# Side-chain requirements of a minibinder for a parvulin-like PPIase

The target was a bacterial parvulin-like PPIase, possibly a single domain of a larger protein. Its binding site consisted mostly of loops, with contributions from strands and a helix.

Target sequence: MPQAEARHILVEDETLCAELKSKIQNGEDFSEVAKTHSICPSSQQGGDLGKFGPGQMVQEFDSVVFSTDLNEVQGPIKTQFGYHLIEVTSRTD

Starting minibinder, 69 residues: DDSHFDELSPAEARREMRERIRARARSRAKAEFLLRMFDRTFAHIEDLGEDDFRAGMRWDLYLFNFALQ

Modelled complex:
């Protein structure tokens, strides 16, 4: 059974989400961006989501988290909460 | 186990989660932060249809339980 560790940033505005992705891709620290901008409780821990398996997150996350390259920022991903950036930091296969 | 949340109305789920945050947060400042975050995220799901509300509520439960560790 696969397990993943990831961190994320949730914002309500798609344009802001895309801007934050660009900033991270240009070298800004993901953890600091999360602390500053994320409206999720994980923001105080740099966006940390802990360890989880398939089906424990919203469906939109599962398709990204278990298929993308590690340590690459993905998104914007829309959910009922707004727009997310996700970075998978480890995964078992 | 939080499976009983699947049987709570949105109002009951909101109340129970807020009470949990107040009871378990390790400081007043942490409680106030988490309550603000929960109220904001919950507002996005409280008026959704049943399936979408349940999925969103399970997500909020995971995130806030993790933050309360």
């Amino acid at each position: 059974m696969p397990q993943a560790e990831a961190r994320h940033i949730l914002v309500e505005d798609e344009t802001l989400c895309a801007e934050l992705k660009s900033k991270i891709q240009n070298g800004e620290d993901f953890s600091e961006v999360a602390k500053t901008h994320s409206i999720c409780p994980s923001s105080q821990q740099g966006g940390d989501l802990g360890k989880f398996g398939p089906g424990q997150m919203v469906q939109e996350f599962d398709s990204v988290v278990f298929s993308t390259d590690l340590n690459e920022v993905q998104g914007p991903i829309k959910t009922q909460f707004g727009y997310h950036l996700i970075e998978v930091t480890s995964r078992t296969d | 186990d939080d499976s009983h949340f699947d049987e709570l109305s949105p109002a009951e789920a909101r109340r129970e989660m807020r009470e949990r945050i107040r009871a378990r947060a390790r400081s007043r400042a942490k409680a106030e932060f988490l309550l603000r975050m929960f109220d904001r995220t919950f507002a996005h799901i409280e008026d959704l249809g049943e399936d979408d509300f349940r999925a969103g509520m399970r997500w909020d439960l995971y995130l806030f339980n993790f933050a309360l560790q």

All structures and effects described here were predicted by computation, and none was measured in the laboratory.

In the starting design, binder helix 3 ran past target Q44, P41, I39, E12 and F81. Helix 4 covered a hydrophobic patch around target M57 and F81 and also reached P41 and the stretch from D48 to K51. Each step introduced one or two mutations into the template, meaning the best binder up to that point.

## The surfaces around target P41 and F81

In step 1, L63I/F64S probably impaired binding. Binder L63 had grazed target C40, P41 and L49, while its helix 4 neighbour F64 had rested on the proline. The variant could not be placed reliably. Loss of the aromatic ring was a plausible cause, but the two mutations were not separated, and neither was kept.

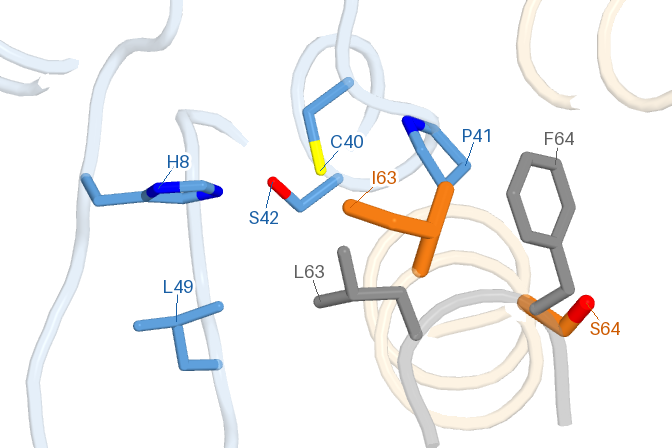
L63I/F64S laid onto the template's pose, with old side chains in gray, new ones in orange and target residues, including C40, P41 and L49, in blue. Throughout, dashed lines are the polar contacts of just the one model drawn; the discussion ignores those that don't recur across predictions.

With L63V swapped in at step 2, the design ended up a far stronger binder in the model. Valine sat against target C40 and P41, which leucine had only brushed. The backbone of binder D52 gained a hydrogen bond to target Q80, although binder F33 and L34 left target P41 and binder F66 left target D48. The shorter side chain may have let helix 4 seat better. This variant became the template.

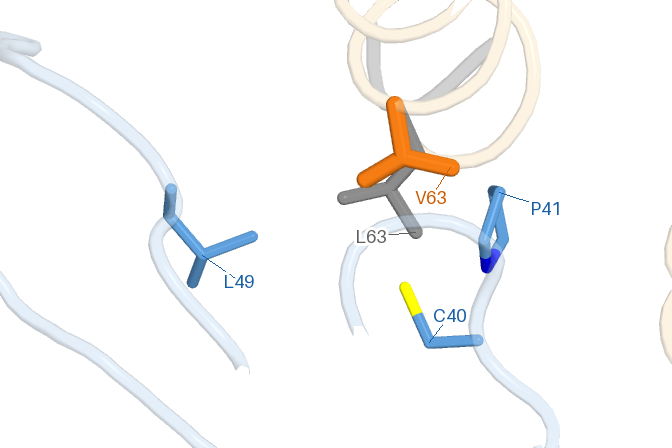
L63V beside target C40, P41 and L49.

When I45A was made in step 3, predicted affinity fell sharply. Binder I45, late in helix 3, had lain against target Q80 and F81, and the variant had no dependable binding mode. Alanine was presumably too short to reach that loop, so I45 stayed.

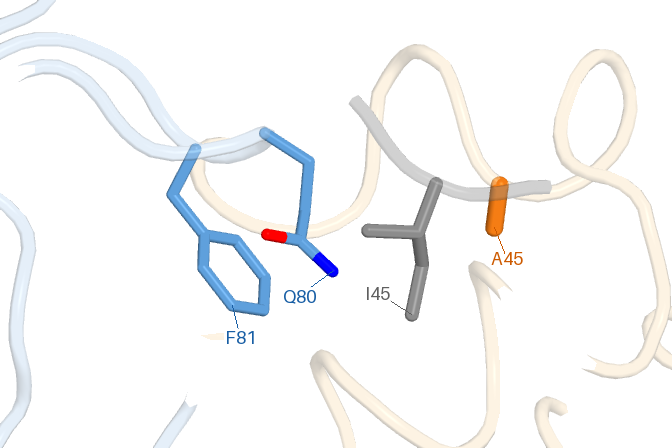
I45A laid onto the template's pose, with target Q80 and F81.

In step 4, H44R/W59F probably weakened binding. Binder H44 had hydrogen-bonded to target E12, whereas arginine bonded to the backbone of target Q80. On helix 4, phenylalanine kept the tryptophan's contacts with target M57 and F81 and added V58, but lost H8, F61 and H84. This step alone could not assign the cost to either mutation, and the pair was dropped.

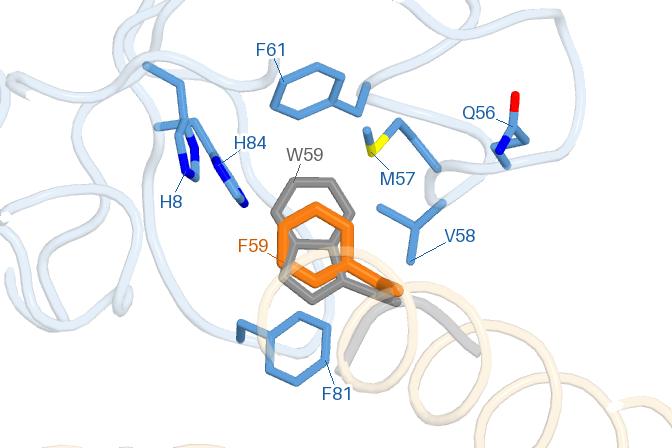
W59F among target H8, M57, V58, F61, F81 and H84.

Swapping in F64V at step 5 left a weaker predicted binder. Valine hardly reached target P41, which the ring had covered, and binder A67 also lost touch with it. Renewed contacts of binder L34 and F66, with target P41 and D48 respectively, apparently did not compensate. Aromatic rings often stack well on proline, which may explain the preference. F64 was retained.

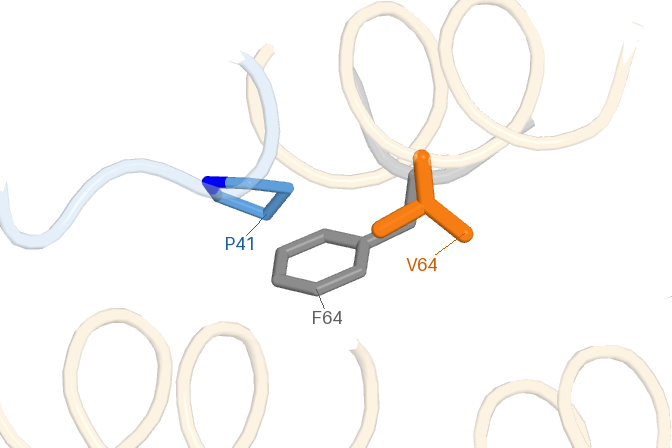
F64V next to target P41.

Where I45L/F64R was made, in step 6, computed affinity dropped steeply and no reliable pose emerged. The mutations reshaped the side chain facing target Q80 and F81 and put a charge where a ring had met target P41. Both positions had already proved sensitive, so either could have been responsible. The template was unchanged.

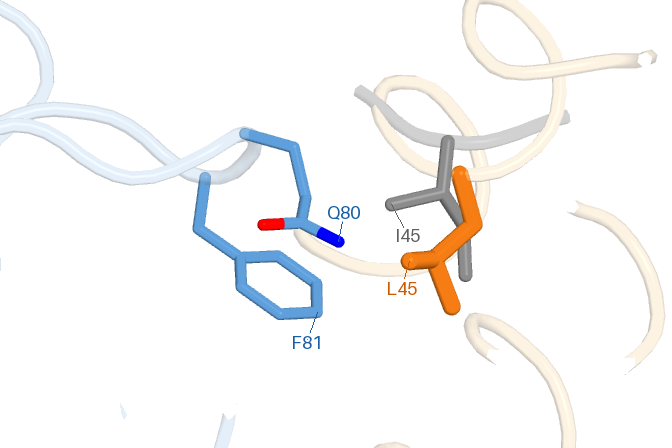
I45L laid onto the template's pose, near target Q80 and F81.

In step 7, D52E/W59K probably impaired binding severely, and it was rejected. Binder W59 had occupied the patch formed by target H8, M57, F61, F81 and H84, and the variant's position was uncertain. A charged lysine in that largely nonpolar site seemed the likelier cause, since binder D52 bonded to target Q80 through backbone atoms that glutamate shares.

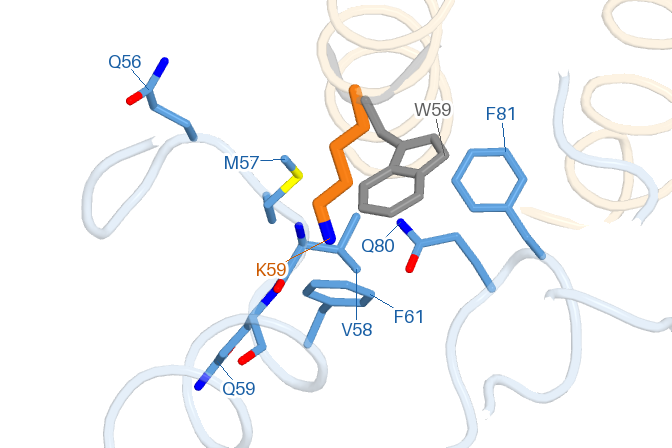
W59K laid onto the template's pose, among target M57, V58, F61 and F81.

## The polar contacts at target E12, D48 and Q44

With H44N in place at step 8, the binder ended up much weaker by prediction. Binder H44 had both hydrogen-bonded to target E12 and leaned on target F81, and the variant could not be positioned with any certainty. Asparagine can donate a hydrogen bond, but it may have lacked the reach and surface to serve both partners. Histidine remained.

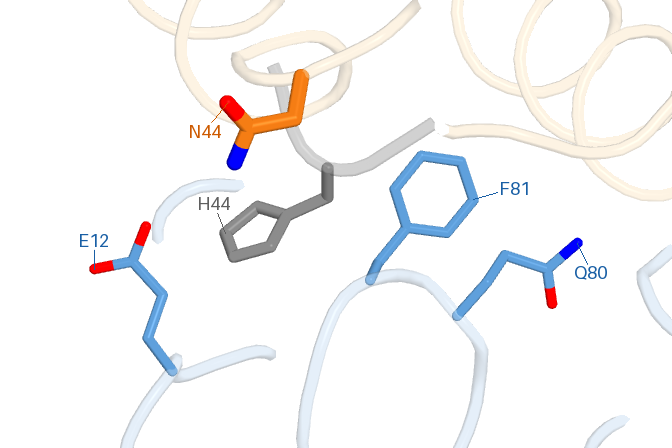
H44N laid onto the template's pose, with target E12, Q80 and F81.

When F66R was made in step 9, modelled affinity climbed. On helix 4, phenylalanine had lain over target L49 and G50. Arginine still touched target L49, and it formed a salt bridge with target D48 and a hydrogen bond to that residue's backbone. A long aliphatic stem with a positive tip appeared to suit this mixed nonpolar and acidic surface. F66R joined the template.

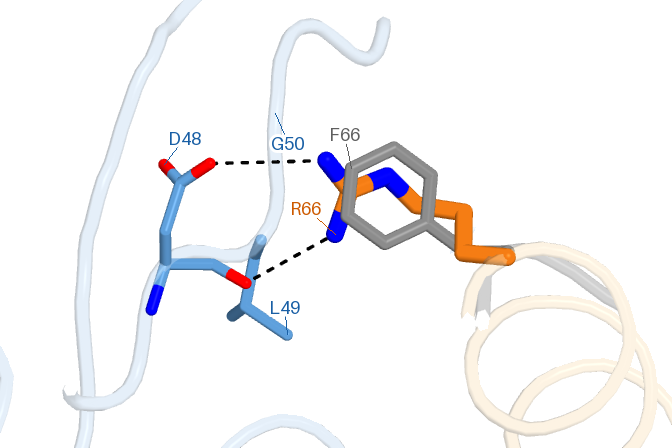
F66R against target D48, L49 and G50.

In step 10, K30I probably weakened binding greatly. Binder K30, on helix 3, had lain along target Q44 and hydrogen-bonded to it, whereas isoleucine made no lasting contact with the target. The position seemed to need a long hydrogen-bond donor, and lysine was kept.

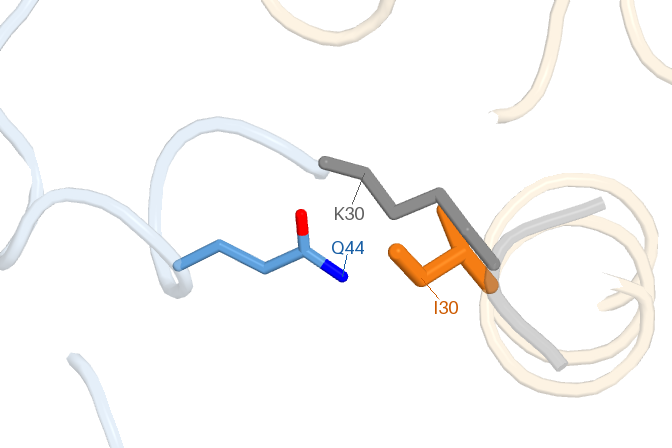
K30I near target Q44.

## The nonpolar surfaces at target M57 and C40

Swapping in W59F alone at step 11 gave a stronger predicted binder, which became the template. The smaller ring kept target H8, M57 and F81 while giving up C40 and V58, so the contacts did not explain the gain. The result pointed to H44R as the liability in step 4, although the template had since acquired F66R.

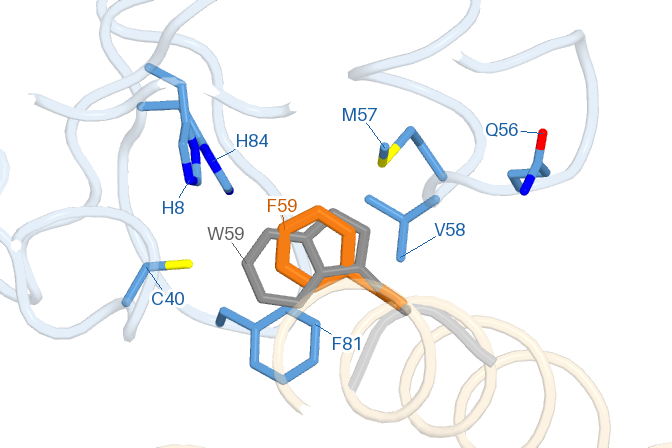
W59F among target H8, C40, M57, V58 and F81.

Where M37E/G56A was made, in step 12, expected affinity fell far below the template's. Binder M37 had covered target I39, C40 and P41, but glutamate only skimmed the first two. Binder A56 gained a firmer contact with target F81, and binder F59 reached target F61, yet the hydrogen bonds to target Q44 and Q80 were lost. A carboxylate plausibly suited the nonpolar surface poorly, though crowding by alanine could not be excluded. Both mutations were discarded.

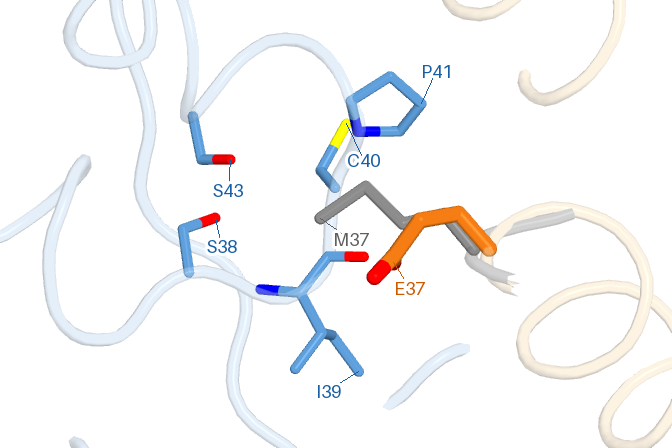
M37E beside target I39, C40 and P41.

In step 13, V63M probably impaired binding. Methionine retained target C40 and P41 and extended to L49 and M57, so broader contact brought no benefit. Because leucine had also fared worse than valine, this position appeared to prefer a compact side chain. V63 stayed.

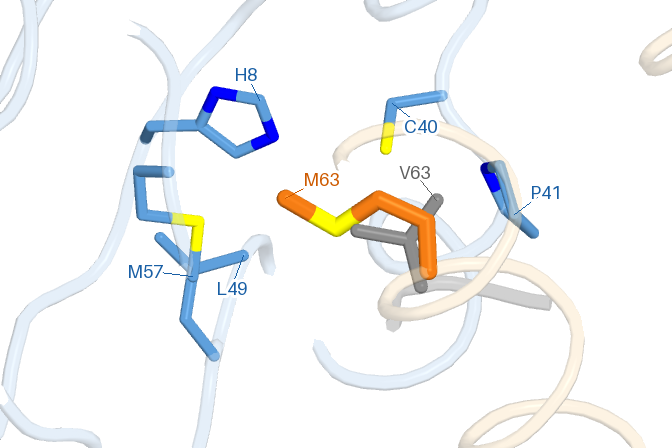
V63M among target H8, C40, P41, L49 and M57.

## The flanks at target Q44, Q80 and E12

With F33K/D52K introduced at step 14, the design ended up a far weaker binder in the model. Binder F33 had rested on target Q44, but K33 found no stable partner. Binder K52 lost the backbone bond to target Q80 and merely grazed target I39. The whole binder shifted, separating its K30 from target Q44 and its M37 from target I39. Neither lysine was tested alone, and neither was carried forward.

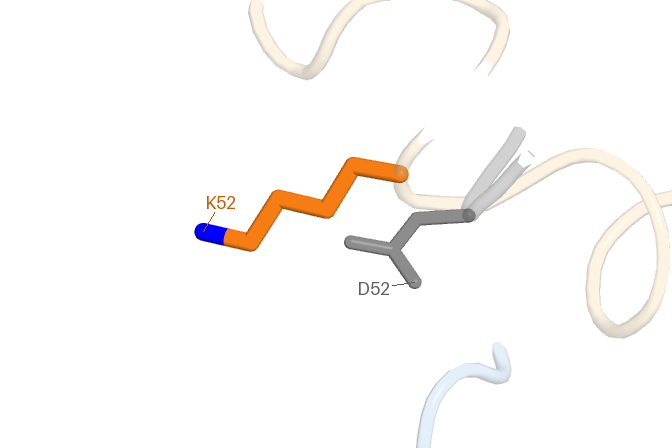
D52K with the old binder laid onto the new pose and no target residue close enough to be drawn.

When H44K/D52H was made in step 15, predicted affinity was roughly preserved. Binder K44 still touched target E12 and F81, with a salt bridge to the glutamate replacing histidine's hydrogen bond. Binder H52 kept the backbone bond to target Q80. Unlike arginine in step 4, lysine thus maintained the link to target E12, which may be why it was tolerated. The template was left as it stood.

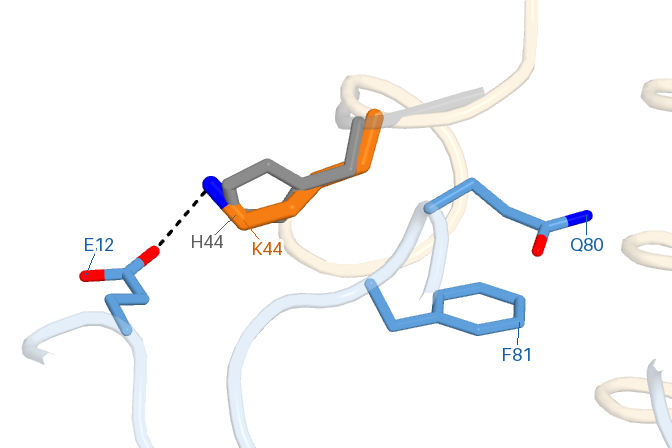
H44K with target E12, Q80 and F81.

In step 16, K30R probably made no real difference to binding. Arginine lay less closely along target Q44 but kept the hydrogen bond, supporting the inference that a long donor mattered here. The template retained K30.

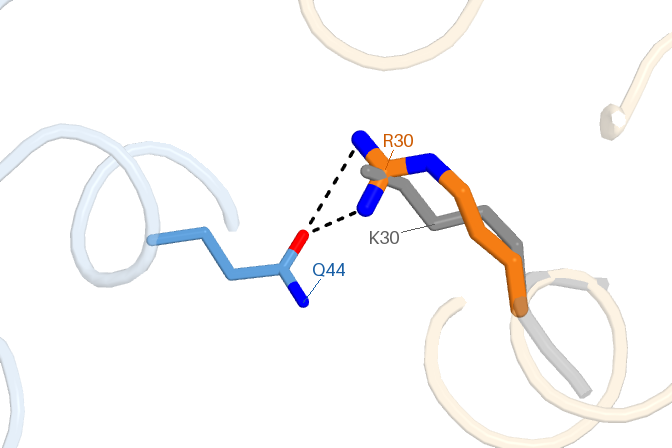
K30R near target Q44.

Swapping in F33L/D60L at step 17 produced a stronger predicted binder, and both mutations were kept. Binder L33 only brushed target Q44, where phenylalanine had made fuller contact, and binder T41 replaced M37 against target I39. Binder L60 met target F81 as aspartate had done. A nonpolar neighbour for that ring was a plausible source of the gain, but neither mutation was isolated.

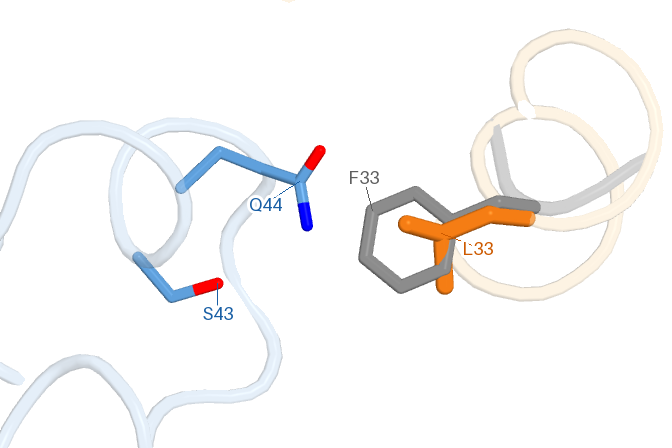
F33L near target S43 and Q44.

## The interface as a whole

The best design overall carried F33L/W59F/D60L/L63V/F66R. It was predicted to bind far better than the start, and its interface was modelled with confidence.

Final sequence: DDSHFDELSPAEARREMRERIRARARSRAKAELLLRMFDRTFAHIEDLGEDDFRAGMRFLLYVFNRALQ

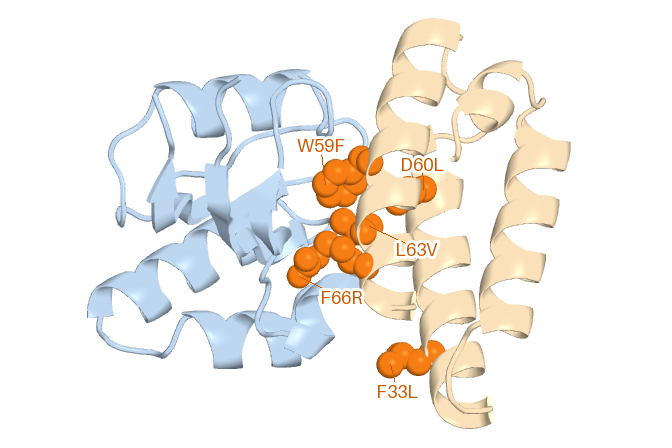
The final complex, with the target in pale blue, the binder in pale orange and side chains that differ from the start as orange spheres.

The predictions favored hydrophobic side chains around target F81 and M57: isoleucine at binder position 45, phenylalanine over tryptophan at 59, and possibly leucine at 60. Around target C40 and P41, they favored binder M37, a compact V63 and an aromatic F64. Binder Y62, bonded to the backbone of target L49 and K51, and binder R40, paired with target E12, also contributed contacts but were never varied.

At the polar sites, the predictions favored donors with sufficient reach: lysine or arginine at binder position 30 for target Q44, histidine or lysine at 44 for target E12, and arginine at 66 for target D48. They disfavored isoleucine at binder position 30, smaller side chains at 44, 45 or 64, and longer ones at 63. New charges at 37, 59 or 64 also looked best avoided, although that evidence came only from paired mutations.